Nanobody substitutions at an aromatic and acidic site on a PadR regulator

The site on this Paenibacillus PadR family transcriptional regulator mixes exposed aromatic rings and methionines with acidic side chains, many of them on loops. A binder has to cover the greasy parts without burying a carboxylate that is left with no partner. All structures here were computed, and each effect on binding was judged from a predicted interface rather than measured.

Target sequence: MLWIDGKARVEIKILGYQYEVIEEWYDDWLTVQIIAQDQNGFQWKAISPSMMTSELKSLRDWLISVRDNQMTWKFAAFMDPEIEVSYIEEGQIELSLSHAFYPHKLIKLDQGEYEKKFIISSTKEVLQEKIEEIDEMLKKFPERCSRYNN

Starting nanobody: QVQLQESGGGLVQAGGSLRLSCAASGRTFSTYIMGWFRQAPGKEREFVAAISNFGDKTKYVDSVKGRFTISRDNSKNTVYLEMNSLKPEDTAVYYCGAVNRGDHKPDRPEDIEYWGQGTQVTVSS

Computed backbone of the complex, before any changes:
Amino acid sequence: MLWIDGKARVEIKILGYQYEVIEEWYDDWLTVQIIAQDQNGFQWKAISPSMMTSELKSLRDWLISVRDNQMTWKFAAFMDPEIEVSYIEEGQIELSLSHAFYPHKLIKLDQGEYEKKFIISSTKEVLQEKIEEIDEMLKKFPERCSRYNN
Amino acid sequence: QVQLQESGGGLVQAGGSLRLSCAASGRTFSTYIMGWFRQAPGKEREFVAAISNFGDKTKYVDSVKGRFTISRDNSKNTVYLEMNSLKPEDTAVYYCGAVNRGDHKPDRPEDIEYWGQGTQVTVSS
């Protein structure tokens, strides 16, 4: 899934499940890879179990709410902070990479707000493309329901 | 950091109902998996229910299934425990707890990162 901000870009890939077998929904993690480039052409790559399958589905539902102008939240929040997606204004959303997805060569150790931010066009066409890509990811890596899914 | 405050406890007769609330303040509530726990006098704190960060997944201890319902309203930074068909053995201090780390399990008291101060529920026969 490719996110574009002028010369900057972030490619997000689902490499697979973190665990082959799970007992509970809160163990259903995905191994996520990012390949990113900033506006200056600096590139970096990272891999982290940064997202549950249920959170990938929640991102899809949030993007639908933005597309349809029925958003109740100004952000799609994940349990792990590595990826954040937020609404800025009509036609613009922000992607933020931090922690394991921040390029460690650029870390200043003072106050711990190390984020790379990308301003993404949120036209209906761009949002629809992202929604469809997430649907394909969820077909390949579906939510694994536990026996306790009430 | 998040601060948690329970409310809605009280005295109720067996077969009665209560609704507990847990209000969160501080960081973004929707990044937390939330749970309810309880502690009877002289016993260890035990798991009651958990709810995923967006509210689409839940887990209950077997003894409360069908009687208790966990829910959340992320726009109000609040998690709820609707308790029906209450029994004297449900008497305890009820705590809400929060986790936001993938290696922490929401049904294990030792993995809970933030606790509320508790609310007393007393069920009389």
């Amino acid at each position: 899934m490719l996110w574009i901000d002028g010369k900057a870009r972030v490619e997000i890939k689902i490499l697979g499940y973190q665990y082959e077998v799970i007992e509970e929904w809160y163990d259903d993690w995905l191994t996520v890879q990012i390949i990113a480039q900033d506006q200056n052409g600096f590139q970096w790559k990272a891999i982290s179990p940064s997202m549950m399958t249920s959170e990938l589905k929640s991102l899809r539902d949030w993007l639908i709410s933005v597309r349809d102008n029925q958003m109740t939240w100004k952000f799609a929040a994940f349990m792990d902070p590595e990826i954040e997606v937020s609404y800025i204004e009509e036609g613009q959303i922000e992607l933020s990479l931090s922690h394991a997805f921040y390029p460690h060569k650029l870390i200043k150790l003072d106050q711990g707000e190390y984020e790379k931010k990308f301003i993404i066009s949120s036209t209906k066409e761009v949002l629809q493309e992202k929604i469809e890509e997430i649907d394909e990811m969820l077909k390949k890596f579906p939510e694994r329901c536990s026996r306790y899914n009430n | 950091q998040v601060q948690l405050q329970e409310s809605g406890g009280g005295l109720v007769q067996a077969g009665g109902s209560l609704r507990l609330s847990c209000a969160a303040s501080g960081r973004t509530f929707s990044t937390y998996i939330m749970g309810w726990f309880r502690q009877a006098p002289g016993k260890e704190r035990e798991f009651v229910a958990a709810i995923s960060n967006f509210g689409d997944k839940t887990k209950y201890v077997d003894s409360v299934k069908g009687r208790f319902t966990i829910s959340r309203d992320n726009s109000k930074n609040t998690v709820y425990l609707e308790m029906n068909s209450l029994k004297p053995e449900d008497t305890a201090v009820y705590y809400c707890g929060a986790v936001n780390r993938g290696d922490h399990k929401p049904d294990r008291p030792e993995d809970i990162e933030y606790w509320g101060q508790g609310t007393q529920v007393t069920v009389s026969s």

Numbering is sequential along each chain. Every substitution was made in the nanobody, on the best design up to that point, called the parent.

Trial 1. R27N replaced a CDR1 arginine that had no consistent contact with the target. Predicted binding was unchanged, and the parent stayed. Asn27 only grazed target Phe75, suggesting a peripheral position.

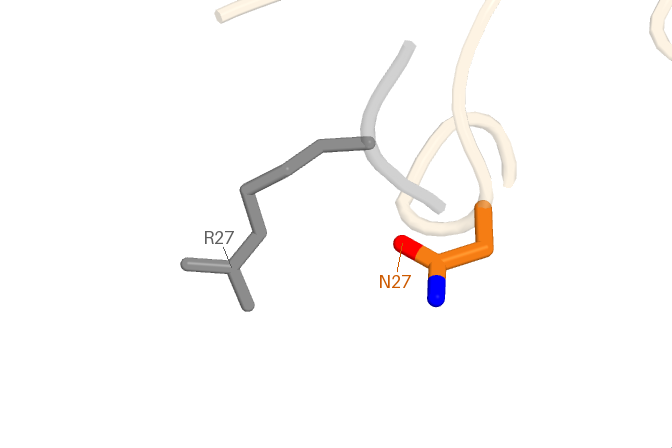
R27N, with the old binder overlaid on the new pose and no target residue near enough to draw; close-ups show old side chains gray, new ones orange and target residues blue. These views use one predicted model apiece and draw its polar contacts as dashes; the description keeps to bonds found in a majority of the models.

Trial 2. F54A removed a CDR2 ring that lay against target Ser58 and Ala77. The variant ranked level with the parent and was not kept. Ala54 hardly reached Ser58, so the ring apparently contributed little.

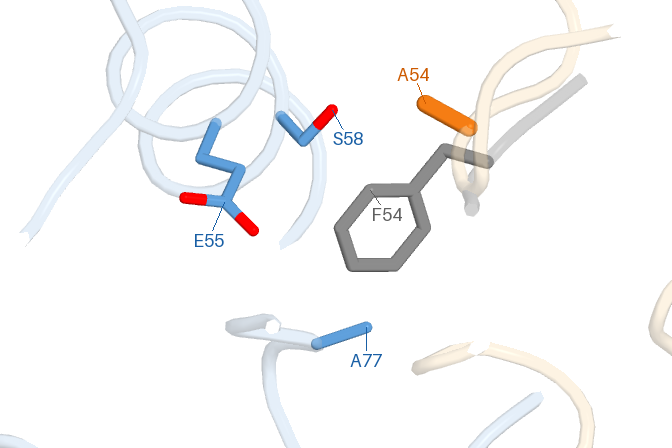
F54A with target Glu55, Ser58 and Ala77.

Trial 3. K59Q neutralized a CDR2 lysine that leaned on target Glu24 and formed a salt bridge with it. The modelled interaction got weaker, and Lys59 was retained. The variant could not be placed reliably, but loss of the charge pair is a plausible cause.

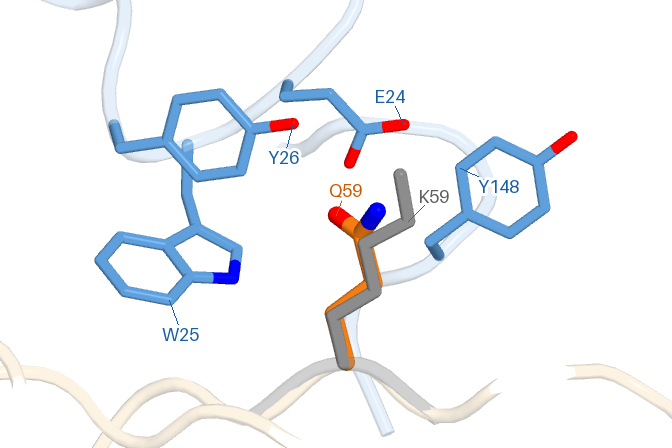
K59Q overlaid on the parent's pose, with target Glu24, Trp25, Tyr26 and Tyr148.

Trial 4. K105V changed a CDR3 lysine that ran along target Tyr26 and paired with Asp27. This design was predicted to bind much more weakly and was dropped. Its pose was uncertain; presumably the short, uncharged valine could neither span the ring nor satisfy the carboxylate.

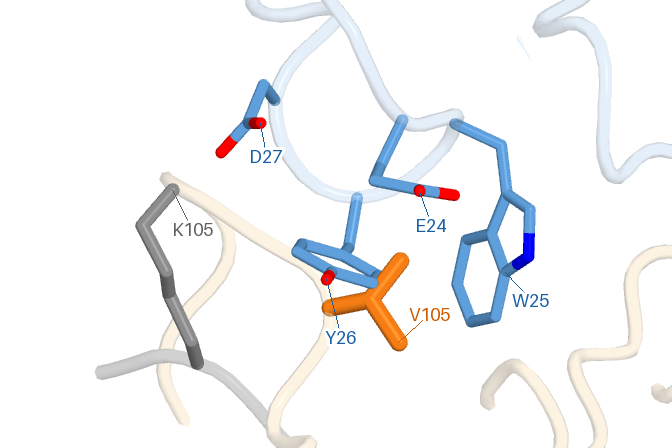
K105V overlaid on the parent's pose, with target Glu24, Trp25, Tyr26 and Asp27.

Trial 5. S30R and P106I altered a CDR1 serine that brushed target Phe75 and Ala77, and a CDR3 proline resting on Tyr26. Together they were predicted to be neutral, leaving the parent in place. Arg30 lay against Trp73 and Phe75, Ile106 still met Tyr26, and binder Val99 reached Met79. The extra contact brought no evident net benefit.

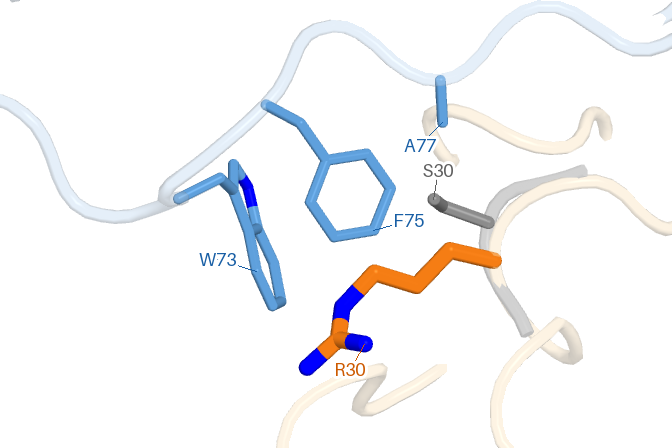
S30R with target Trp73, Phe75 and Ala77.

Trial 6. I51L changed a CDR2 residue at the fringe of target Trp25, while K105R replaced the lysine serving Tyr26 and Asp27. The ranking hardly moved, and neither was adopted. Leu51 stayed marginal, and binder Asn53 gained a hydrogen bond to the Ala77 backbone. Arg105 preserved the ring contact and salt bridge, suggesting that either long, cationic side chain would do.

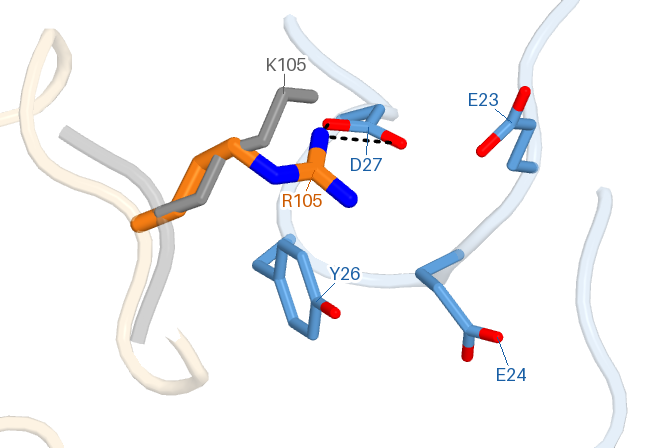
K105R with target Glu23, Glu24, Tyr26 and Asp27.

Trial 7. T28V and T58W replaced a CDR1 threonine against target Phe75 and a CDR2 threonine whose backbone hydrogen-bonded to Trp25. The modelled interaction held steady, so the parent remained. Both contacts survived, and Trp58 also reached Asn149. A main-chain bond can be fairly indifferent to the side chain, which may explain the tolerance.

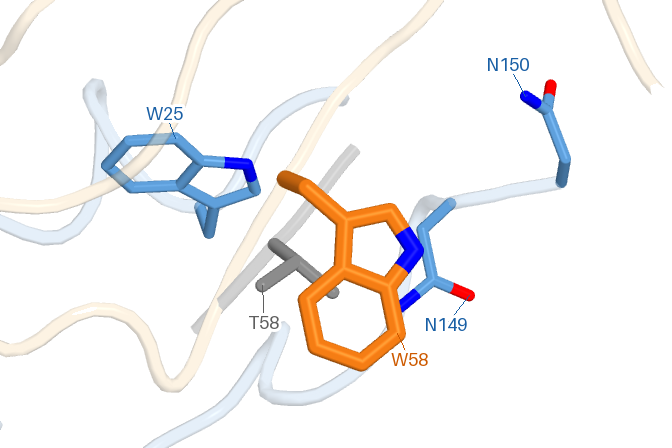
T58W with target Trp25, Asn149 and Asn150.

Trial 8. F54E put an acid in place of the ring beside target Ser58 and Ala77. It was predicted to bind about as well as the parent and was set aside. Glu54 hydrogen-bonded to Ser58, and the position again seemed to have no need for an aromatic.

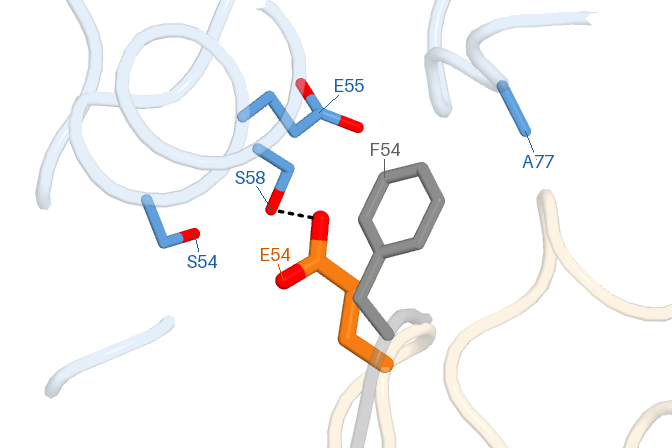
F54E with target Ser54, Glu55, Ser58 and Ala77.

Trial 9. G102R added a side chain to a CDR3 glycine that only skimmed target Trp29, Met79 and Asp80. The variant was predicted to bind much more tightly and became the parent. Arg102 lay against Trp29 and Pro49, hydrogen-bonded to the Pro49 backbone and formed a salt bridge with Asp80. It probably filled a vacancy suited to both its aliphatic stem and its charged tip. Binder Phe54 also reached Trp73, and binder Lys57 met target Ser54.

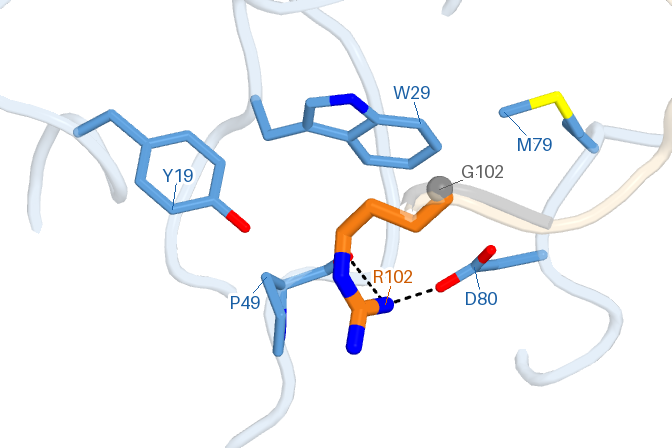
G102R with target Tyr19, Trp29, Pro49, Met79 and Asp80.

Trial 10. T31L and N53M replaced a CDR1 threonine now against target Ala77 and Phe78, and a CDR2 asparagine hydrogen-bonded to Glu55. The pair ranked lower and was discarded. Leu31 touched Phe75 and Ala77, Met53 lay against Glu55 and Met79, and the recent contacts with target Trp73 and Ser54 disappeared. Covering Glu55 without a polar partner may have been costly, though either substitution could have been responsible.

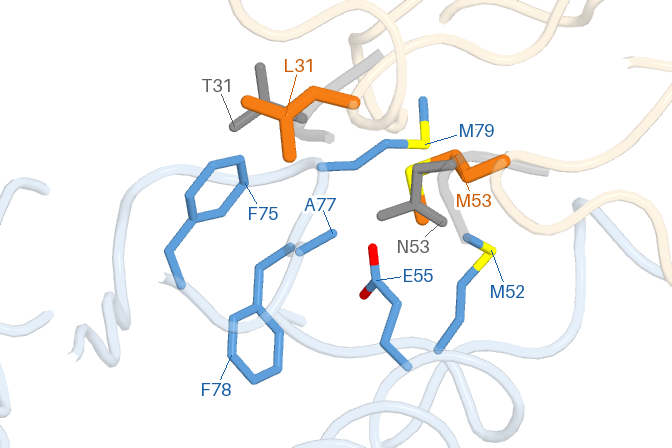
N53M and T31L with target Met52, Glu55, Phe75, Ala77, Phe78 and Met79.

Trial 11. N53D turned the same hydrogen-bond partner of target Glu55 into an acid. The predicted effect was negligible, and Asn53 stayed. Asp53 sat against Glu55 despite their like charges, a tolerance the contacts did not explain. The hydrogen bond was apparently dispensable.

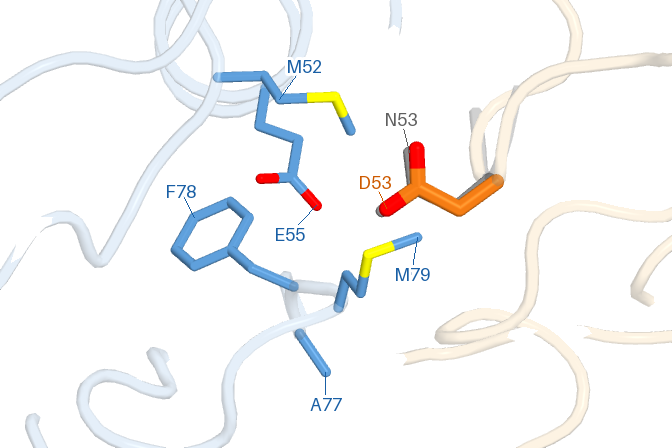
N53D with target Met52, Glu55, Ala77, Phe78 and Met79.

Trial 12. P106M replaced the CDR3 proline on target Tyr26. The modelled interaction got much weaker, and the proline was kept. Met106 still touched Tyr26, so the contacts offered no explanation. Proline and the beta-branched isoleucine, tolerated alongside S30R in an earlier parent, may both restrain the loop better than methionine.

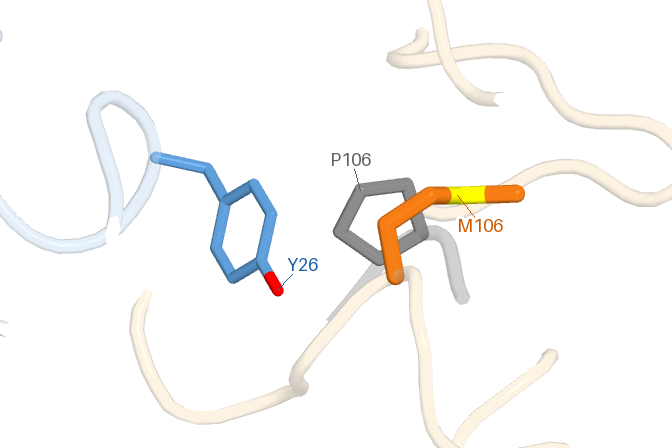
P106M with target Tyr26.

Trial 13. T31R and I33F changed the CDR1 threonine beside target Ala77 and Phe78, and the nearby isoleucine on Trp25 and Met79. Predicted to bind better, this design became the parent. Arg31 lay along Phe78, Met79 and Pro81 and formed a salt bridge with Glu84, while Phe33 touched Trp25, Tyr26, Met52 and Met79. Binder Ser30 gained a hydrogen bond to the Ala77 backbone and Asp107 settled against Tyr26, though Lys59 lost a hydrogen bond to that tyrosine. Either the charge pair or fuller hydrophobic coverage could account for the gain.

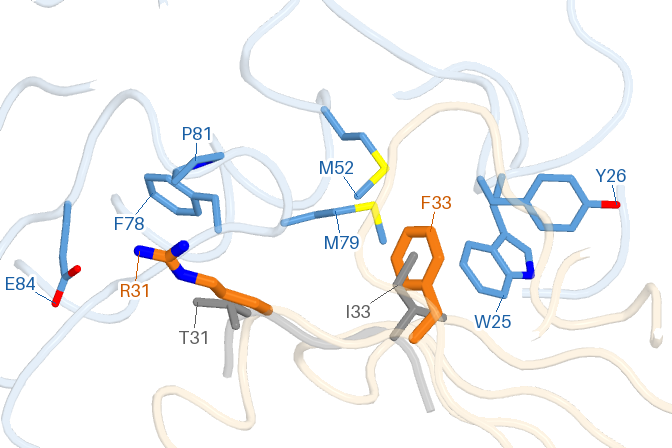
T31R and I33F with target Trp25, Tyr26, Met52, Phe78, Met79, Pro81 and Glu84.

Trial 14. T58F replaced the threonine whose backbone bonded to target Trp25. It ranked alongside the parent and was not carried forward. Phe58 kept the bond and touched Asn149, and binder Pro106 reached Trp25. As with tryptophan, the added bulk seemed to earn nothing.

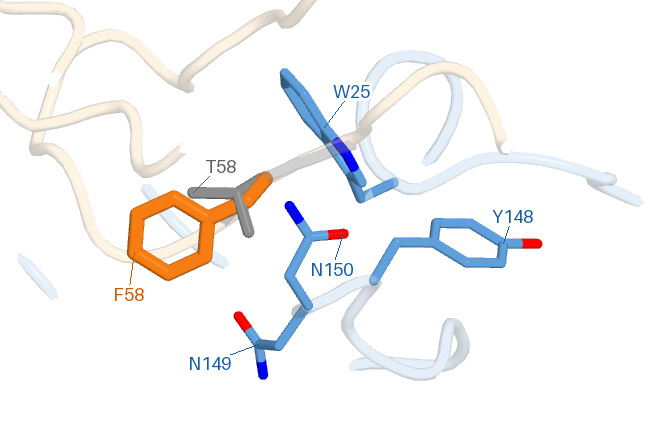
T58F with target Trp25, Tyr148, Asn149 and Asn150.

Trial 15. P106M, replacing the proline against target Tyr26, was tried in the parent carrying Arg31 and Phe33. The predicted effect was strongly negative, so Pro106 remained. Met106 reached Tyr26, but binder Asp107 no longer nestled against that ring, and Ser30 lost its bond to Ala77. These shifts were consistent with a disturbed loop, without proving it.

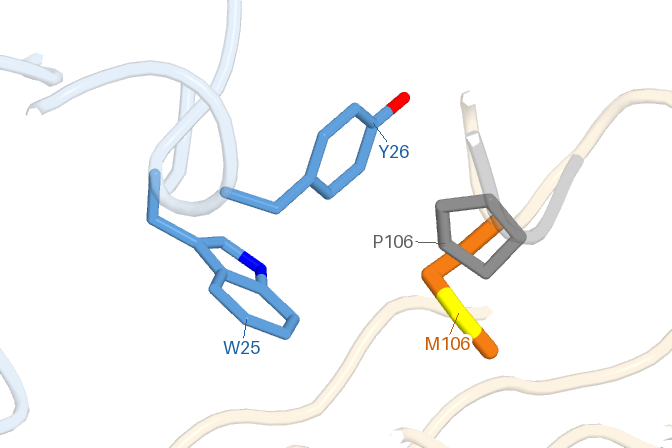
P106M with target Trp25 and Tyr26.

Trial 16. F54L and V99I changed the CDR2 ring, by then against target Glu55, Ser58 and Phe78, and a CDR3 valine just short of Met79. The pair ranked higher and became the parent. Leu54 lay against target Ser54, Glu55 and Ser58, while Ile99 remained marginal. Binder Arg31 left Phe78 and hydrogen-bonded to the Met79 backbone, and Ser30 lost its bond to Ala77. A subtly better fit is possible, but neither substitution could be credited alone.

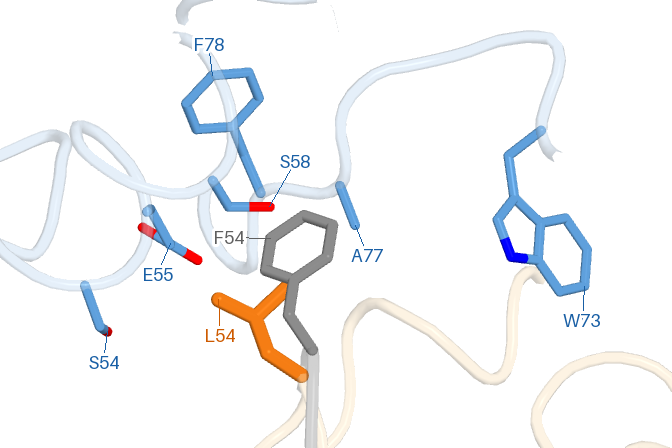
F54L with target Ser54, Glu55, Ser58, Trp73, Ala77 and Phe78.

Trial 17. T58F was tested in the new parent, where Thr58 still made its backbone bond to target Trp25. Predicted binding was essentially the same, and the threonine stayed. Phe58 preserved that bond and added no contact, again suggesting that the main chain did the work.

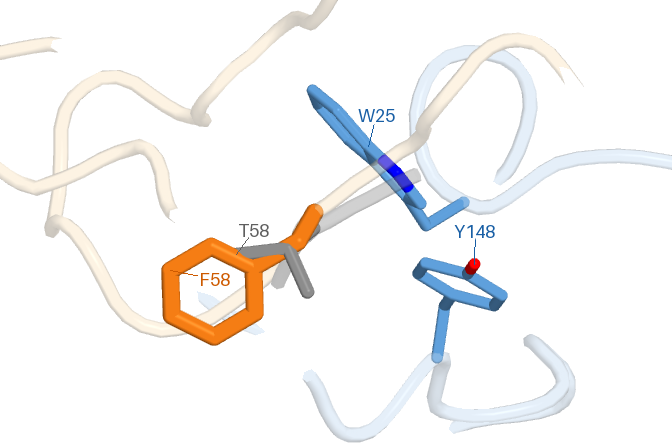
T58F with target Trp25 and Tyr148.

The best design came from trial 16 and carried T31R, I33F, F54L, V99I and G102R. It ranked far higher than the starting nanobody, with a confidently predicted interface.

Final nanobody: QVQLQESGGGLVQAGGSLRLSCAASGRTFSRYFMGWFRQAPGKEREFVAAISNLGDKTKYVDSVKGRFTISRDNSKNTVYLEMNSLKPEDTAVYYCGAINRRDHKPDRPEDIEYWGQGTQVTVSS

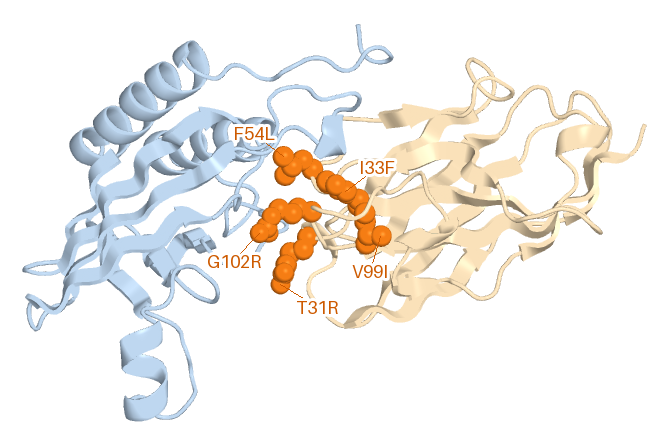
The final complex, with the target pale blue, the binder pale orange and side chains differing from the start as orange spheres.

For this target, the predictions favor long, cationic side chains that lie across nonpolar surface and end at a carboxylate. The clearest case was binder Arg102, spanning target Trp29 and Pro49 to reach Asp80. They also favor lysine or arginine at binder position 105 for Tyr26 and Asp27, lysine at 59 for Glu24, and keeping Pro106 against Tyr26. Binder Lys57 paired with Glu143, but was never varied.

Binder Phe33, over target Trp25, Tyr26, Met52 and Met79, was favored together with Arg31, although the latter's salt bridge to Glu84 did not persist in the final model. Leu54 and Ile99 were likewise supported only as a pair, and position 58 seemed to need mainly its backbone. The predictions argue against glutamine at 59, valine at 105, methionine at 106, and Leu31 combined with Met53, and they offer no reward for extra bulk at 58.